User: What surface of this gammaproteobacterial toxin does my nanobody cover?
Target: MARYKLSELAEEDLRLISAKTIEKWGLSQAKKYVSLLHETMIQIATTPTLGRNRPELFETARSFPAQKHIVYYWQTEAGIEVARILHQRMDVLIAFE
Starting binder: QVQLQESGGGLVQAGDSLRLSCAASGRTFSFNYMGWFRQAPGKEREFVAASAEVNIYADSVKGRFTISRNNAKNTVYLQMNSLKPEDTAVYYCVATIMKRESGSNSFYFAIYWGQGTQVTVSS

Modelled complex:
Amino acid sequence: MARYKLSELAEEDLRLISAKTIEKWGLSQAKKYVSLLHETMIQIATTPTLGRNRPELFETARSFPAQKHIVYYWQTEAGIEVARILHQRMDVLIAFE
Amino acid sequence: QVQLQESGGGLVQAGDSLRLSCAASGRTFSFNYMGWFRQAPGKEREFVAASAEVNIYADSVKGRFTISRNNAKNTVYLQMNSLKPEDTAVYYCVATIMKRESGSNSFYFAIYWGQGTQVTVSS
């Protein structure tokens, strides 16, 4: 059994994505978009090596694209923990400080 | 412990239809998500369709496949119409449960997979 966990920052990232999508395209589209992000997180929790190594962010970091966002995560014993979910055009080094 | 059992796979010709079923057994849960991934030989497992708050579909199956769910039976169905040879794959049922981490305000998603059912579409 695999699992994935959202960090507190990733939970906030997801709340902001949902809010912006509701504002721009409505509730039905936001539910679809968030469900597609969930699909990608299932995929990488099942096969964590799919993501590209990102050691410049932190030692165990990996990234994998999801829709218009990129999921930043690290592998755990049971699956993954999601560090951030950031828009693909965001400067990731600033977001990680 | 949750177990998922797929059924309904088989060999069909292009243009035919199939209906897959996936039944969950074990502890009775309200899954927040039940769906389907598929895997063709030599490829990575890919998303097909899911029933969550809304139904979602991969672009390659939109308009041909329909997902539905019977919550009383903990069963999800995939109606596959207008099948193509590129739909040939093992189809895996997937379900998730959101669980609270013990001693914490954190939560995680537990992911359960079925063993898969083969769908083969000949030209």
């Amino acid at each position: 059994m695999a699992r994935y966990k959202l960090s507190e920052l990733a939970e906030e990232d997801l709340r902001l994505i949902s809010a912006k999508t509701i504002e721009k395209w409505g509730l039905s589209q936001a539910k679809k978009y968030v469900s597609l992000l969930h699909e990608t997180m299932i995929q990488i929790a099942t096969t964590p090596t799919l993501g590209r190594n990102r050691p410049e962010l932190f030692e165990t970091a990996r990234s994998f694209p999801a829709q218009k966002h990129i999921v930043y995560y690290w592998q755990t014993e049971a699956g993954i923990e999601v560090a951030r979910i950031l828009h693909q055009r965001m400067d990731v080094l600033i977001a990680f400080e | 412990q949750v177990q998922l059992q797929e059924s309904g796979g088989g060999l069909v010709q292009a243009g035919d239809s199939l209906r897959l079923s996936c039944a969950a057994s074990g502890r009775t849960f309200s899954f927040n998500y039940m769906g389907w991934f598929r895997q063709a030989p030599g490829k990575e497992r890919e998303f097909v369709a899911a029933s969550a708050e809304v139904n979602i579909y991969a672009d390659s199956v939109k308009g041909r496949f329909t997902i539905s769910r019977n919550n009383a039976k903990n069963t999800v169905y995939l109606q596959m119409n207008s099948l193509k040879p590129e739909d040939t794959a093992v189809y895996y049922c997937v379900a998730t449960i959101m669980k609270r981490e013990s001693g914490s305000n954190s939560f995680y998603f537990a992911i359960y997979w079925g063993q898969g059912t083969q769908v083969t579409v000949s030209s």

Reply: It covers the target's N-terminal strand, Ala2 to Leu6, nearby Glu11, and a helical face from Lys31 to Leu50. The binder's CDR3 pairs with the strand, while CDR1, CDR2 and the framework meet the helix. Numbering is sequential along each chain, not an antibody scheme. However plausible, all structures and binding effects here are computed, not measured.

User: In the binder's CDR3, take phenylalanine 107 to tyrosine, alanine 110 to aspartate and isoleucine 111 to valine. The originals touch target Glu11, Met1, and Ala2, Arg3 and Ile42, respectively. Is the change predicted to be neutral?

Reply: No, it is predicted to be beneficial, and this candidate becomes the working design. Tyr107 hydrogen-bonds to target Glu11 and pairs backbones with Leu6, Asp110 forms a salt bridge with target Arg3, and Val111 keeps the backbone bond to target Ala2. Better strand pairing and charge matching may both contribute.

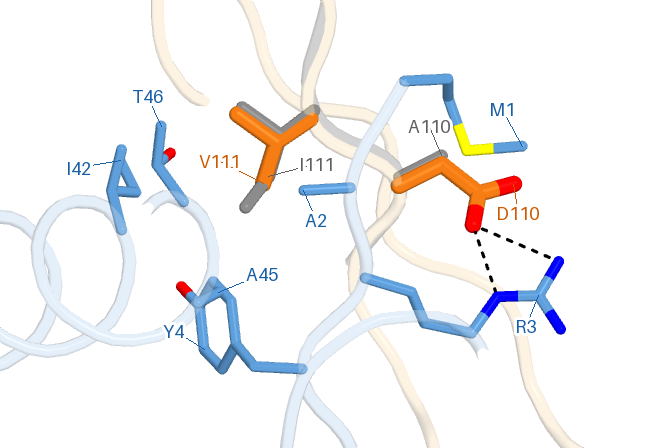
Isoleucine 111 to valine and alanine 110 to aspartate near target Ala2, Arg3 and Ile42, with old side chains gray, new ones orange and target residues blue. Dashes in these pictures mark polar contacts in a single prediction; the discussion ignores those that don't recur across predictions.

User: Phenylalanine 109 to aspartate and valine 111 to threonine alter CDR3 residues lying against target Tyr4, Leu6 and His38, and Ala2, Tyr4 and Ile42. Does the modelled variant bind more tightly than the working design?

Reply: No, far less tightly, and no reliable pose emerges. Polar groups probably suit this largely hydrophobic patch poorly.

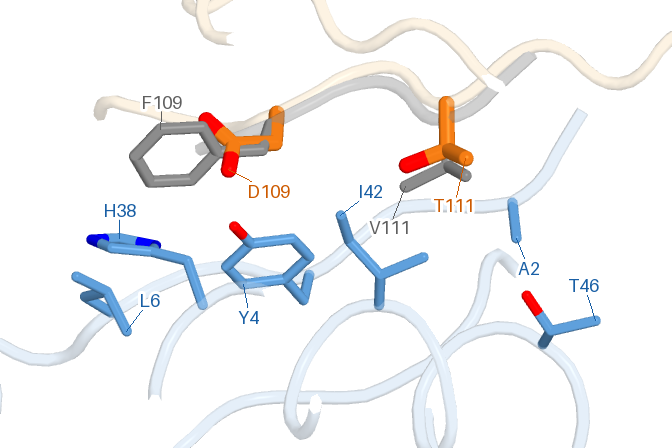
Phenylalanine 109 to aspartate and valine 111 to threonine, overlaid on the earlier pose near target Tyr4, His38 and Ile42.

User: CDR2's Ile56 contacts target Lys32, Ser35 and Leu36, while CDR3's Asn105 grazes Glu8 and Glu11. Could you check whether isoleucine 56 to valine with asparagine 105 to serine makes a stronger predicted partner?

Reply: No, a roughly equivalent one, so neither is kept. Both smaller residues reach the same neighbours, suggesting the trimmed atoms add little.

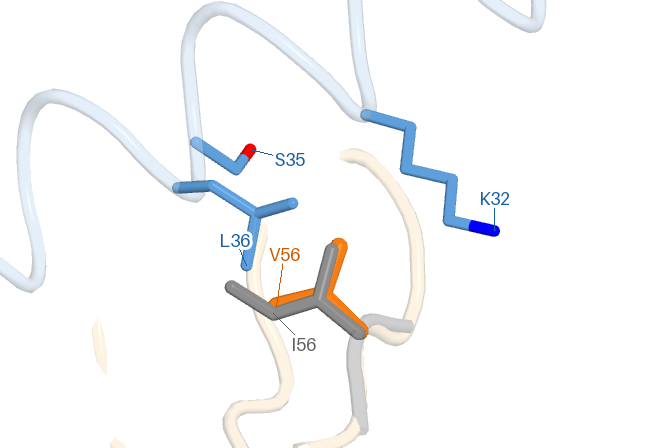
Isoleucine 56 to valine beside target Lys32, Ser35 and Leu36.

User: Tyr107 bonds to target Leu6 and Glu11, and Asp110 pairs with target Arg3. Is predicted binding lower or higher after tyrosine 107 to tryptophan and aspartate 110 to leucine?

Reply: Much lower. Trp107 keeps both bonds, whereas Leu110 merely rests against target Met1 and Arg3. The lost salt bridge is a likely cause, though tryptophan's bulk could also matter.

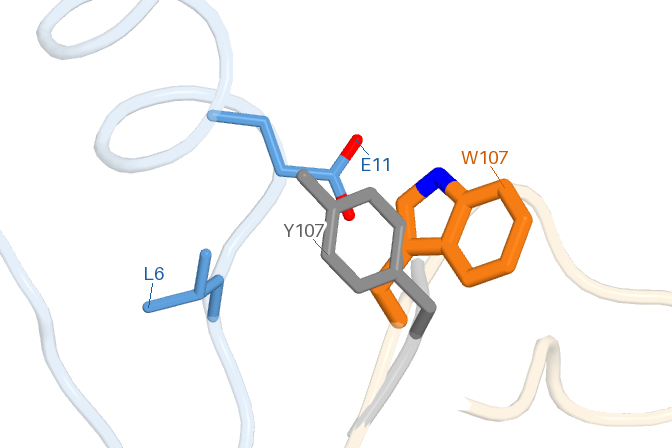
Tyrosine 107 to tryptophan beside target Leu6 and Glu11.

User: CDR1's Tyr33 touches target Glu39 and Ile42, and Phe109 covers target Tyr4, Leu6 and His38. Is tyrosine 33 to isoleucine with phenylalanine 109 to tyrosine worth pursuing?

Reply: Yes, it is predicted to bind better and becomes the working design. Tyr109 keeps the same contacts, Ile33 only brushes the helix, and framework Phe37 now reaches target Ile42. Less bulk at 33 may let the helix settle closer.

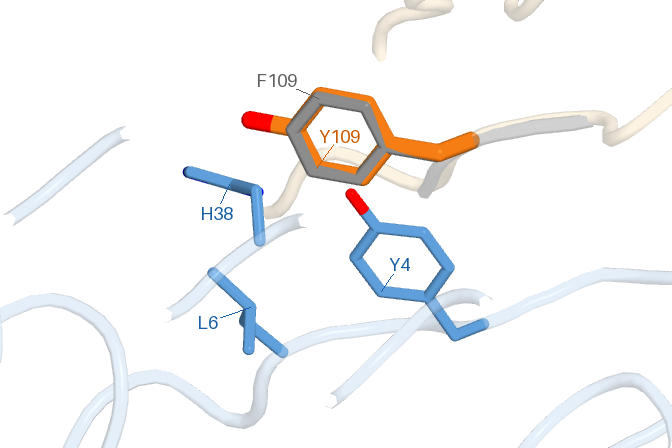
Phenylalanine 109 to tyrosine among target Tyr4, Leu6 and His38.

User: Consider alanine 52 to serine in CDR2, with threonine 96 to alanine and serine 106 to threonine in CDR3. Ala52 skims target Ser35, Thr96 touches Ile42, and Ser106 lightly meets Lys5, Leu6, Glu8 and Glu11. Is the computed effect neutral?

Reply: No, computed binding improves, making this the working design. Ser52 hydrogen-bonds to target Ser35, and Thr106 sits against target Glu8 and Glu11. Ala96 largely withdraws, while binder Ile33 and Ala50 gain contact with target His38 and Glu39. The fit seems snugger, but no single mutation can take the credit.

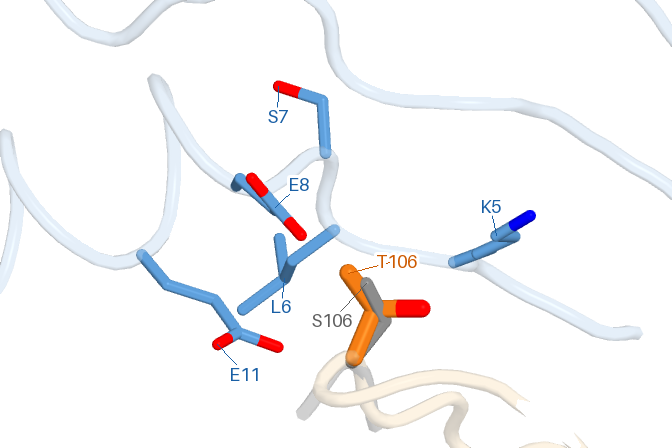
Serine 106 to threonine near target Glu8 and Glu11.

User: Ser52 and Thr106 hold those contacts, and Tyr109 lies on target Tyr4 and His38. With serine 52 to isoleucine, threonine 106 to serine and tyrosine 109 to methionine, is modelled binding tighter?

Reply: No, far weaker, with no dependable placement. Methionine lacks the flat ring at 109, and isoleucine may crowd the helix.

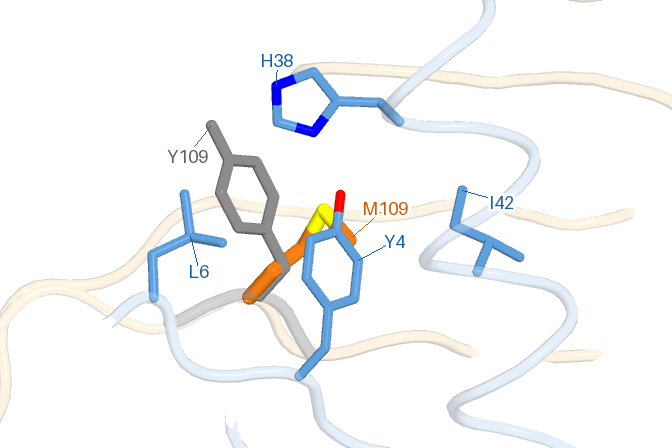
Tyrosine 109 to methionine, overlaid on the earlier pose near target Tyr4 and His38.

User: CDR2's Val54 touches target Lys31 and Lys32, Ala96 grazes Ile42, and Tyr107 bonds to Leu6 and Glu11. Do valine 54 to tyrosine, alanine 96 to phenylalanine and tyrosine 107 to asparagine give a stronger predicted partner?

Reply: No, a much weaker one, whose pose is uncertain. Two added rings may overfill the space along the helix, though Asn107 could share the blame.

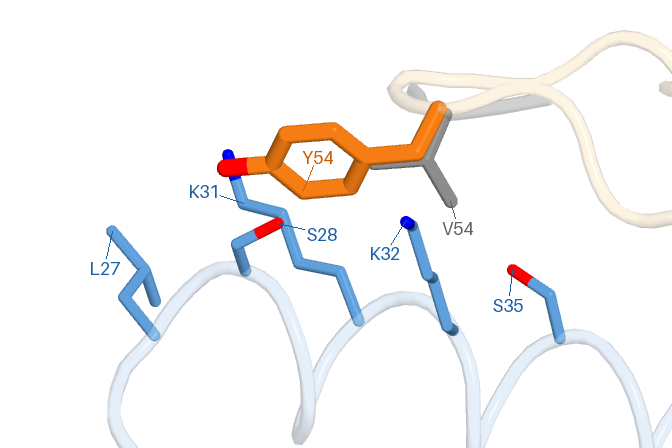
Valine 54 to tyrosine, overlaid on the earlier pose near target Lys31 and Lys32.

User: Ile33 contacts target His38 and Ile42, while CDR2's Glu53 and Val54 both meet target Lys31. Is predicted binding lower or higher after isoleucine 33 to leucine, glutamate 53 to leucine and valine 54 to tyrosine?

Reply: Far lower. Leu33 trades target His38 for Glu39, Leu53 stays on Lys31, and Tyr54 also reaches Ser28. The binder's Ser52 bond and Tyr107's pairing with target Leu6 disappear, suggesting poorer seating. Removing an acid near lysines may hurt too.

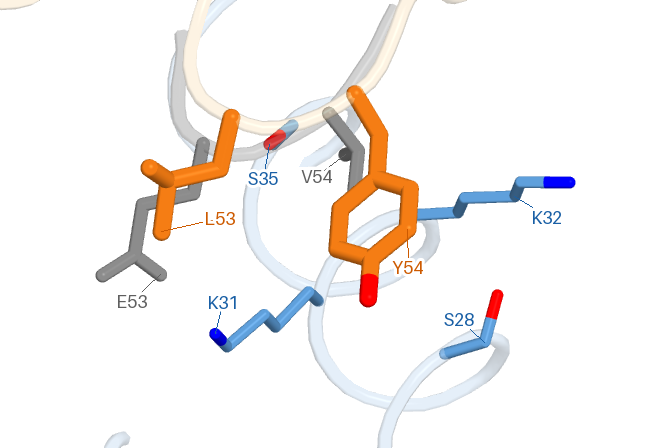
Valine 54 to tyrosine and glutamate 53 to leucine near target Ser28, Lys31 and Lys32.

User: CDR2's Ala50 touches target Glu39, CDR3's Tyr108 lies on Arg3 and Lys5, and Tyr109 on Tyr4 and His38. Is alanine 50 to lysine with tyrosine 108 to aspartate and tyrosine 109 to tryptophan worth pursuing?

Reply: No, predicted binding is far worse, and the pose changes. Asp108 forms a salt bridge with target Arg3, but Lys50 scarcely reaches Glu39, and Trp109 pairs with target Ala2 instead of Tyr4. The strand pairing apparently slips out of register.

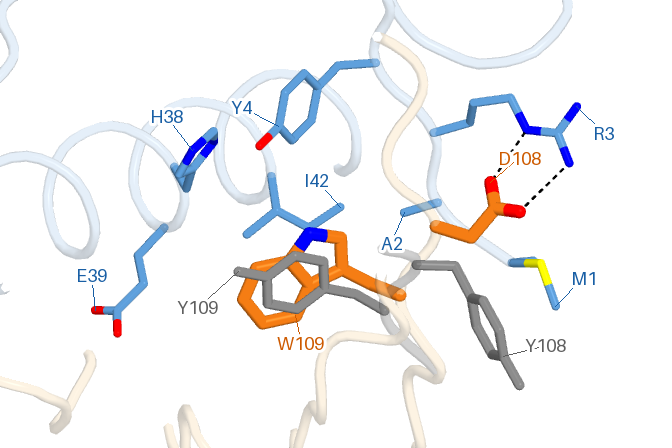
Tyrosine 109 to tryptophan and tyrosine 108 to aspartate near target Ala2, Arg3 and Tyr4, with the old binder overlaid on the new pose.

User: Ile56 rests on target Lys32, Ser35 and Leu36, Tyr107 bonds to Leu6 and Glu11, and Asp110 to Arg3. Are isoleucine 56 to glycine, tyrosine 107 to arginine and aspartate 110 to glutamine neutral in the prediction?

Reply: No, they are predicted to be strongly detrimental. Arg107 gains a salt bridge with target Glu11 but loses the Leu6 pairing, Gln110 swaps its salt bridge for a bond to target Ala2, and Gly56 loses touch. The new bonds seemingly cannot repay those losses.

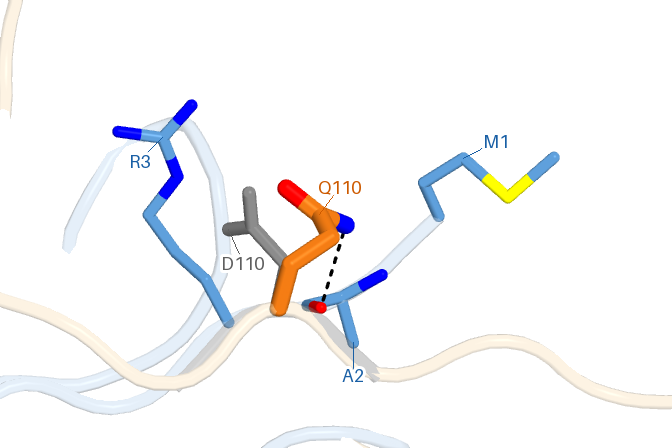
Aspartate 110 to glutamine beside target Met1, Ala2 and Arg3.

User: Glu53 and Val54 meet target Lys31, and Asp110 pairs with Arg3. Do glutamate 53 to aspartate, valine 54 to arginine and aspartate 110 to threonine tighten modelled binding?

Reply: No, they weaken it greatly. The binder shifts, leaving Asp53 near target Arg52 and Ser63, Arg54 on target Pro65, and Thr110 without a steady partner. Arginine may be repelled by the target's Lys31 and Lys32.

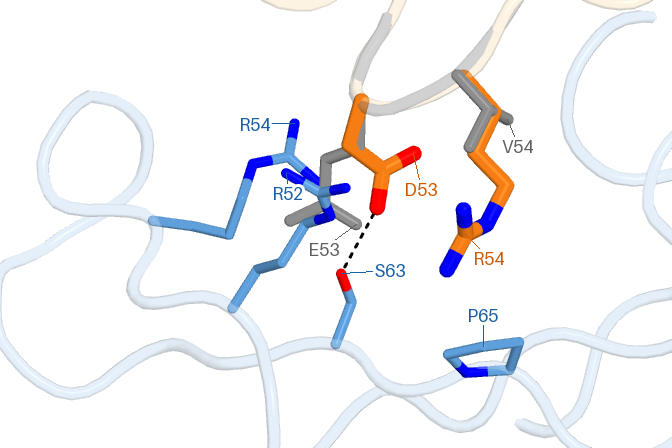
Valine 54 to arginine and glutamate 53 to aspartate near target Arg52, Ser63 and Pro65, with the old binder overlaid on the new pose.

User: CDR1's Asn32 has no lasting contact, Ile56 sits on the helix, and CDR3's Glu101 forms a salt bridge with target Lys5. Do asparagine 32 to aspartate, isoleucine 56 to valine and glutamate 101 to aspartate make a stronger predicted partner?

Reply: No, a far weaker one. The pose moves, and none of the three holds a contact. Val56 is tolerated in an earlier candidate, so suspicion falls on Asp101's shorter reach or the new charge at 32.

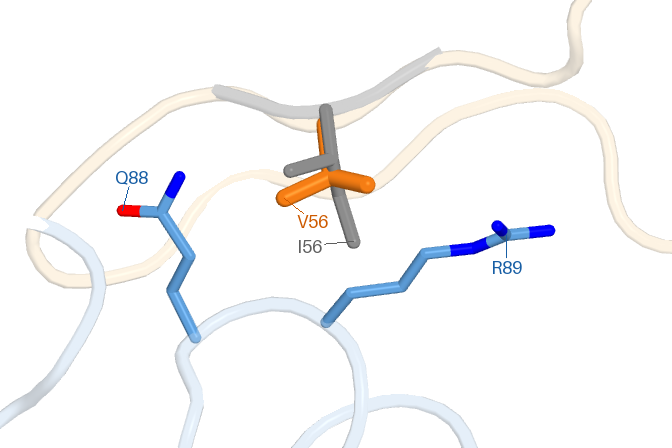
Isoleucine 56 to valine with target Gln88 and Arg89, the old binder overlaid on the new pose.

User: Ser52 bonds to target Ser35, Asn105 grazes Glu11, and Tyr107 bonds to Leu6 and Glu11. Is predicted binding lower or higher after serine 52 to glycine, asparagine 105 to serine and tyrosine 107 to isoleucine?

Reply: Neither; it is essentially the same, so the working design stands. Gly52 loses its bond, Ser105 stays peripheral, and Ile107 keeps both backbone bonds. Neither the hydroxyl at 52 nor the ring at 107 appears essential.

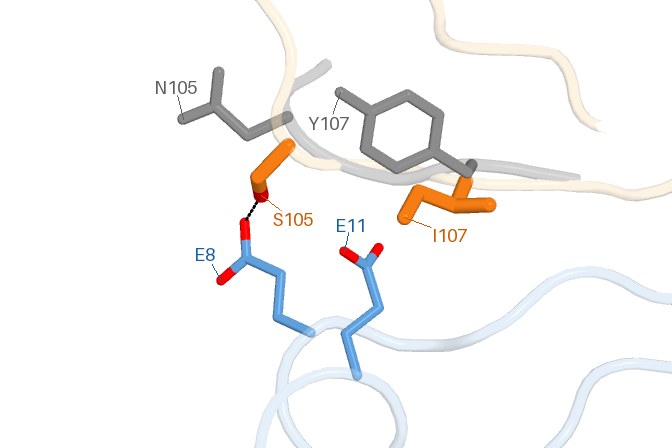
Tyrosine 107 to isoleucine and asparagine 105 to serine beside target Glu8 and Glu11.

User: Ile33 touches target His38 and Ile42, and Tyr109 touches Tyr4 and His38. Is isoleucine 33 to phenylalanine with tyrosine 109 to phenylalanine worth pursuing?

Reply: No, it is predicted to bind much worse. Phe109 keeps the same contacts, while Phe33 leaves target Ile42 for Ser35 and His38. Bulk at 33 or the missing hydroxyl at 109 could be responsible; the contacts don't settle it.

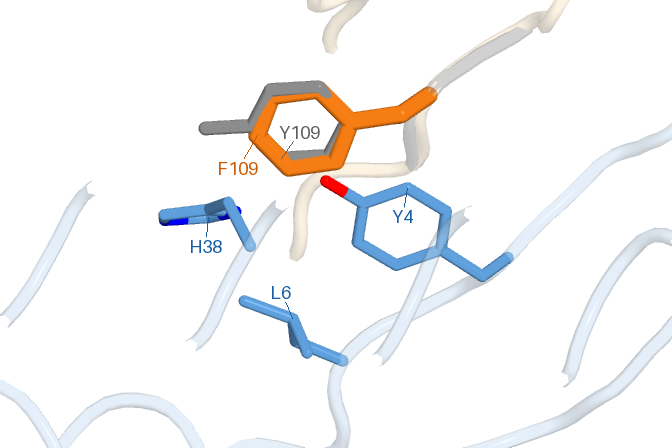
Tyrosine 109 to phenylalanine among target Tyr4, Leu6 and His38.

User: Val54 meets target Lys31 and Lys32, Tyr109 meets Tyr4 and His38, and CDR3's Tyr112 meets Met1. Are valine 54 to tyrosine, tyrosine 109 to histidine and tyrosine 112 to arginine computed to be neutral?

Reply: No, computed binding falls sharply, and no trustworthy pose remains. Histidine is smaller and more polar, which may weaken packing at 109. Tyr54 also recurs only in poorer candidates, though never alone.

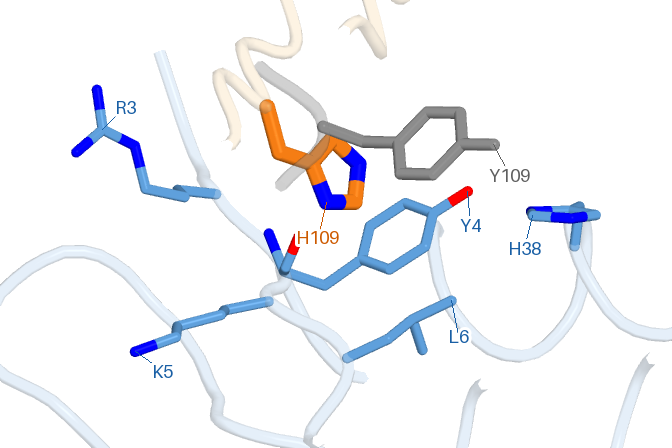
Tyrosine 109 to histidine, overlaid on the earlier pose near target Tyr4 and His38.

User: Which design is best overall?

Reply: The working design, carrying Ile33, Ser52, Ala96, Thr106, Tyr107, Tyr109, Asp110 and Val111. It is predicted to bind far better than the start, with a confidently modelled interface.
Final binder: QVQLQESGGGLVQAGDSLRLSCAASGRTFSFNIMGWFRQAPGKEREFVAASSEVNIYADSVKGRFTISRNNAKNTVYLQMNSLKPEDTAVYYCVAAIMKRESGSNTYYYDVYWGQGTQVTVSS

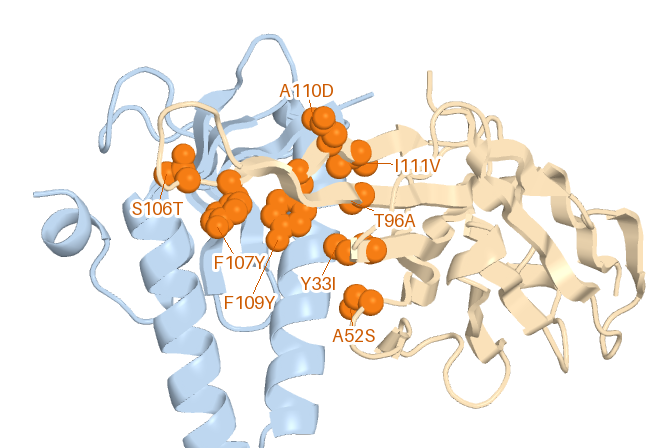
The final complex, with the target pale blue, the binder pale orange and side chains differing from the start as orange spheres.

User: What does this target want from a binder?

Reply: The predictions favor a CDR3 whose positions 107, 109 and 111 pair backbones with target Leu6, Tyr4 and Ala2. They favor tyrosine or isoleucine at 107, tyrosine at 109 and a small hydrophobic residue at 111, with binder Asp110 and Glu101 facing target Arg3 and Lys5.

Along the helix, they favor compact side chains: isoleucine at 33, small residues at 50, 52 and 96, valine at 54, and isoleucine or valine at 56. Framework Phe37, Phe47 and Trp113 cover target Glu39, Ile42 and Thr46.

They disfavor added bulk against the helix, positive charge near target Lys31 and Lys32, removing the acid at 110, and aspartate, methionine, histidine or tryptophan at 109. Because the mutations come in groups, each single-position preference remains an inference.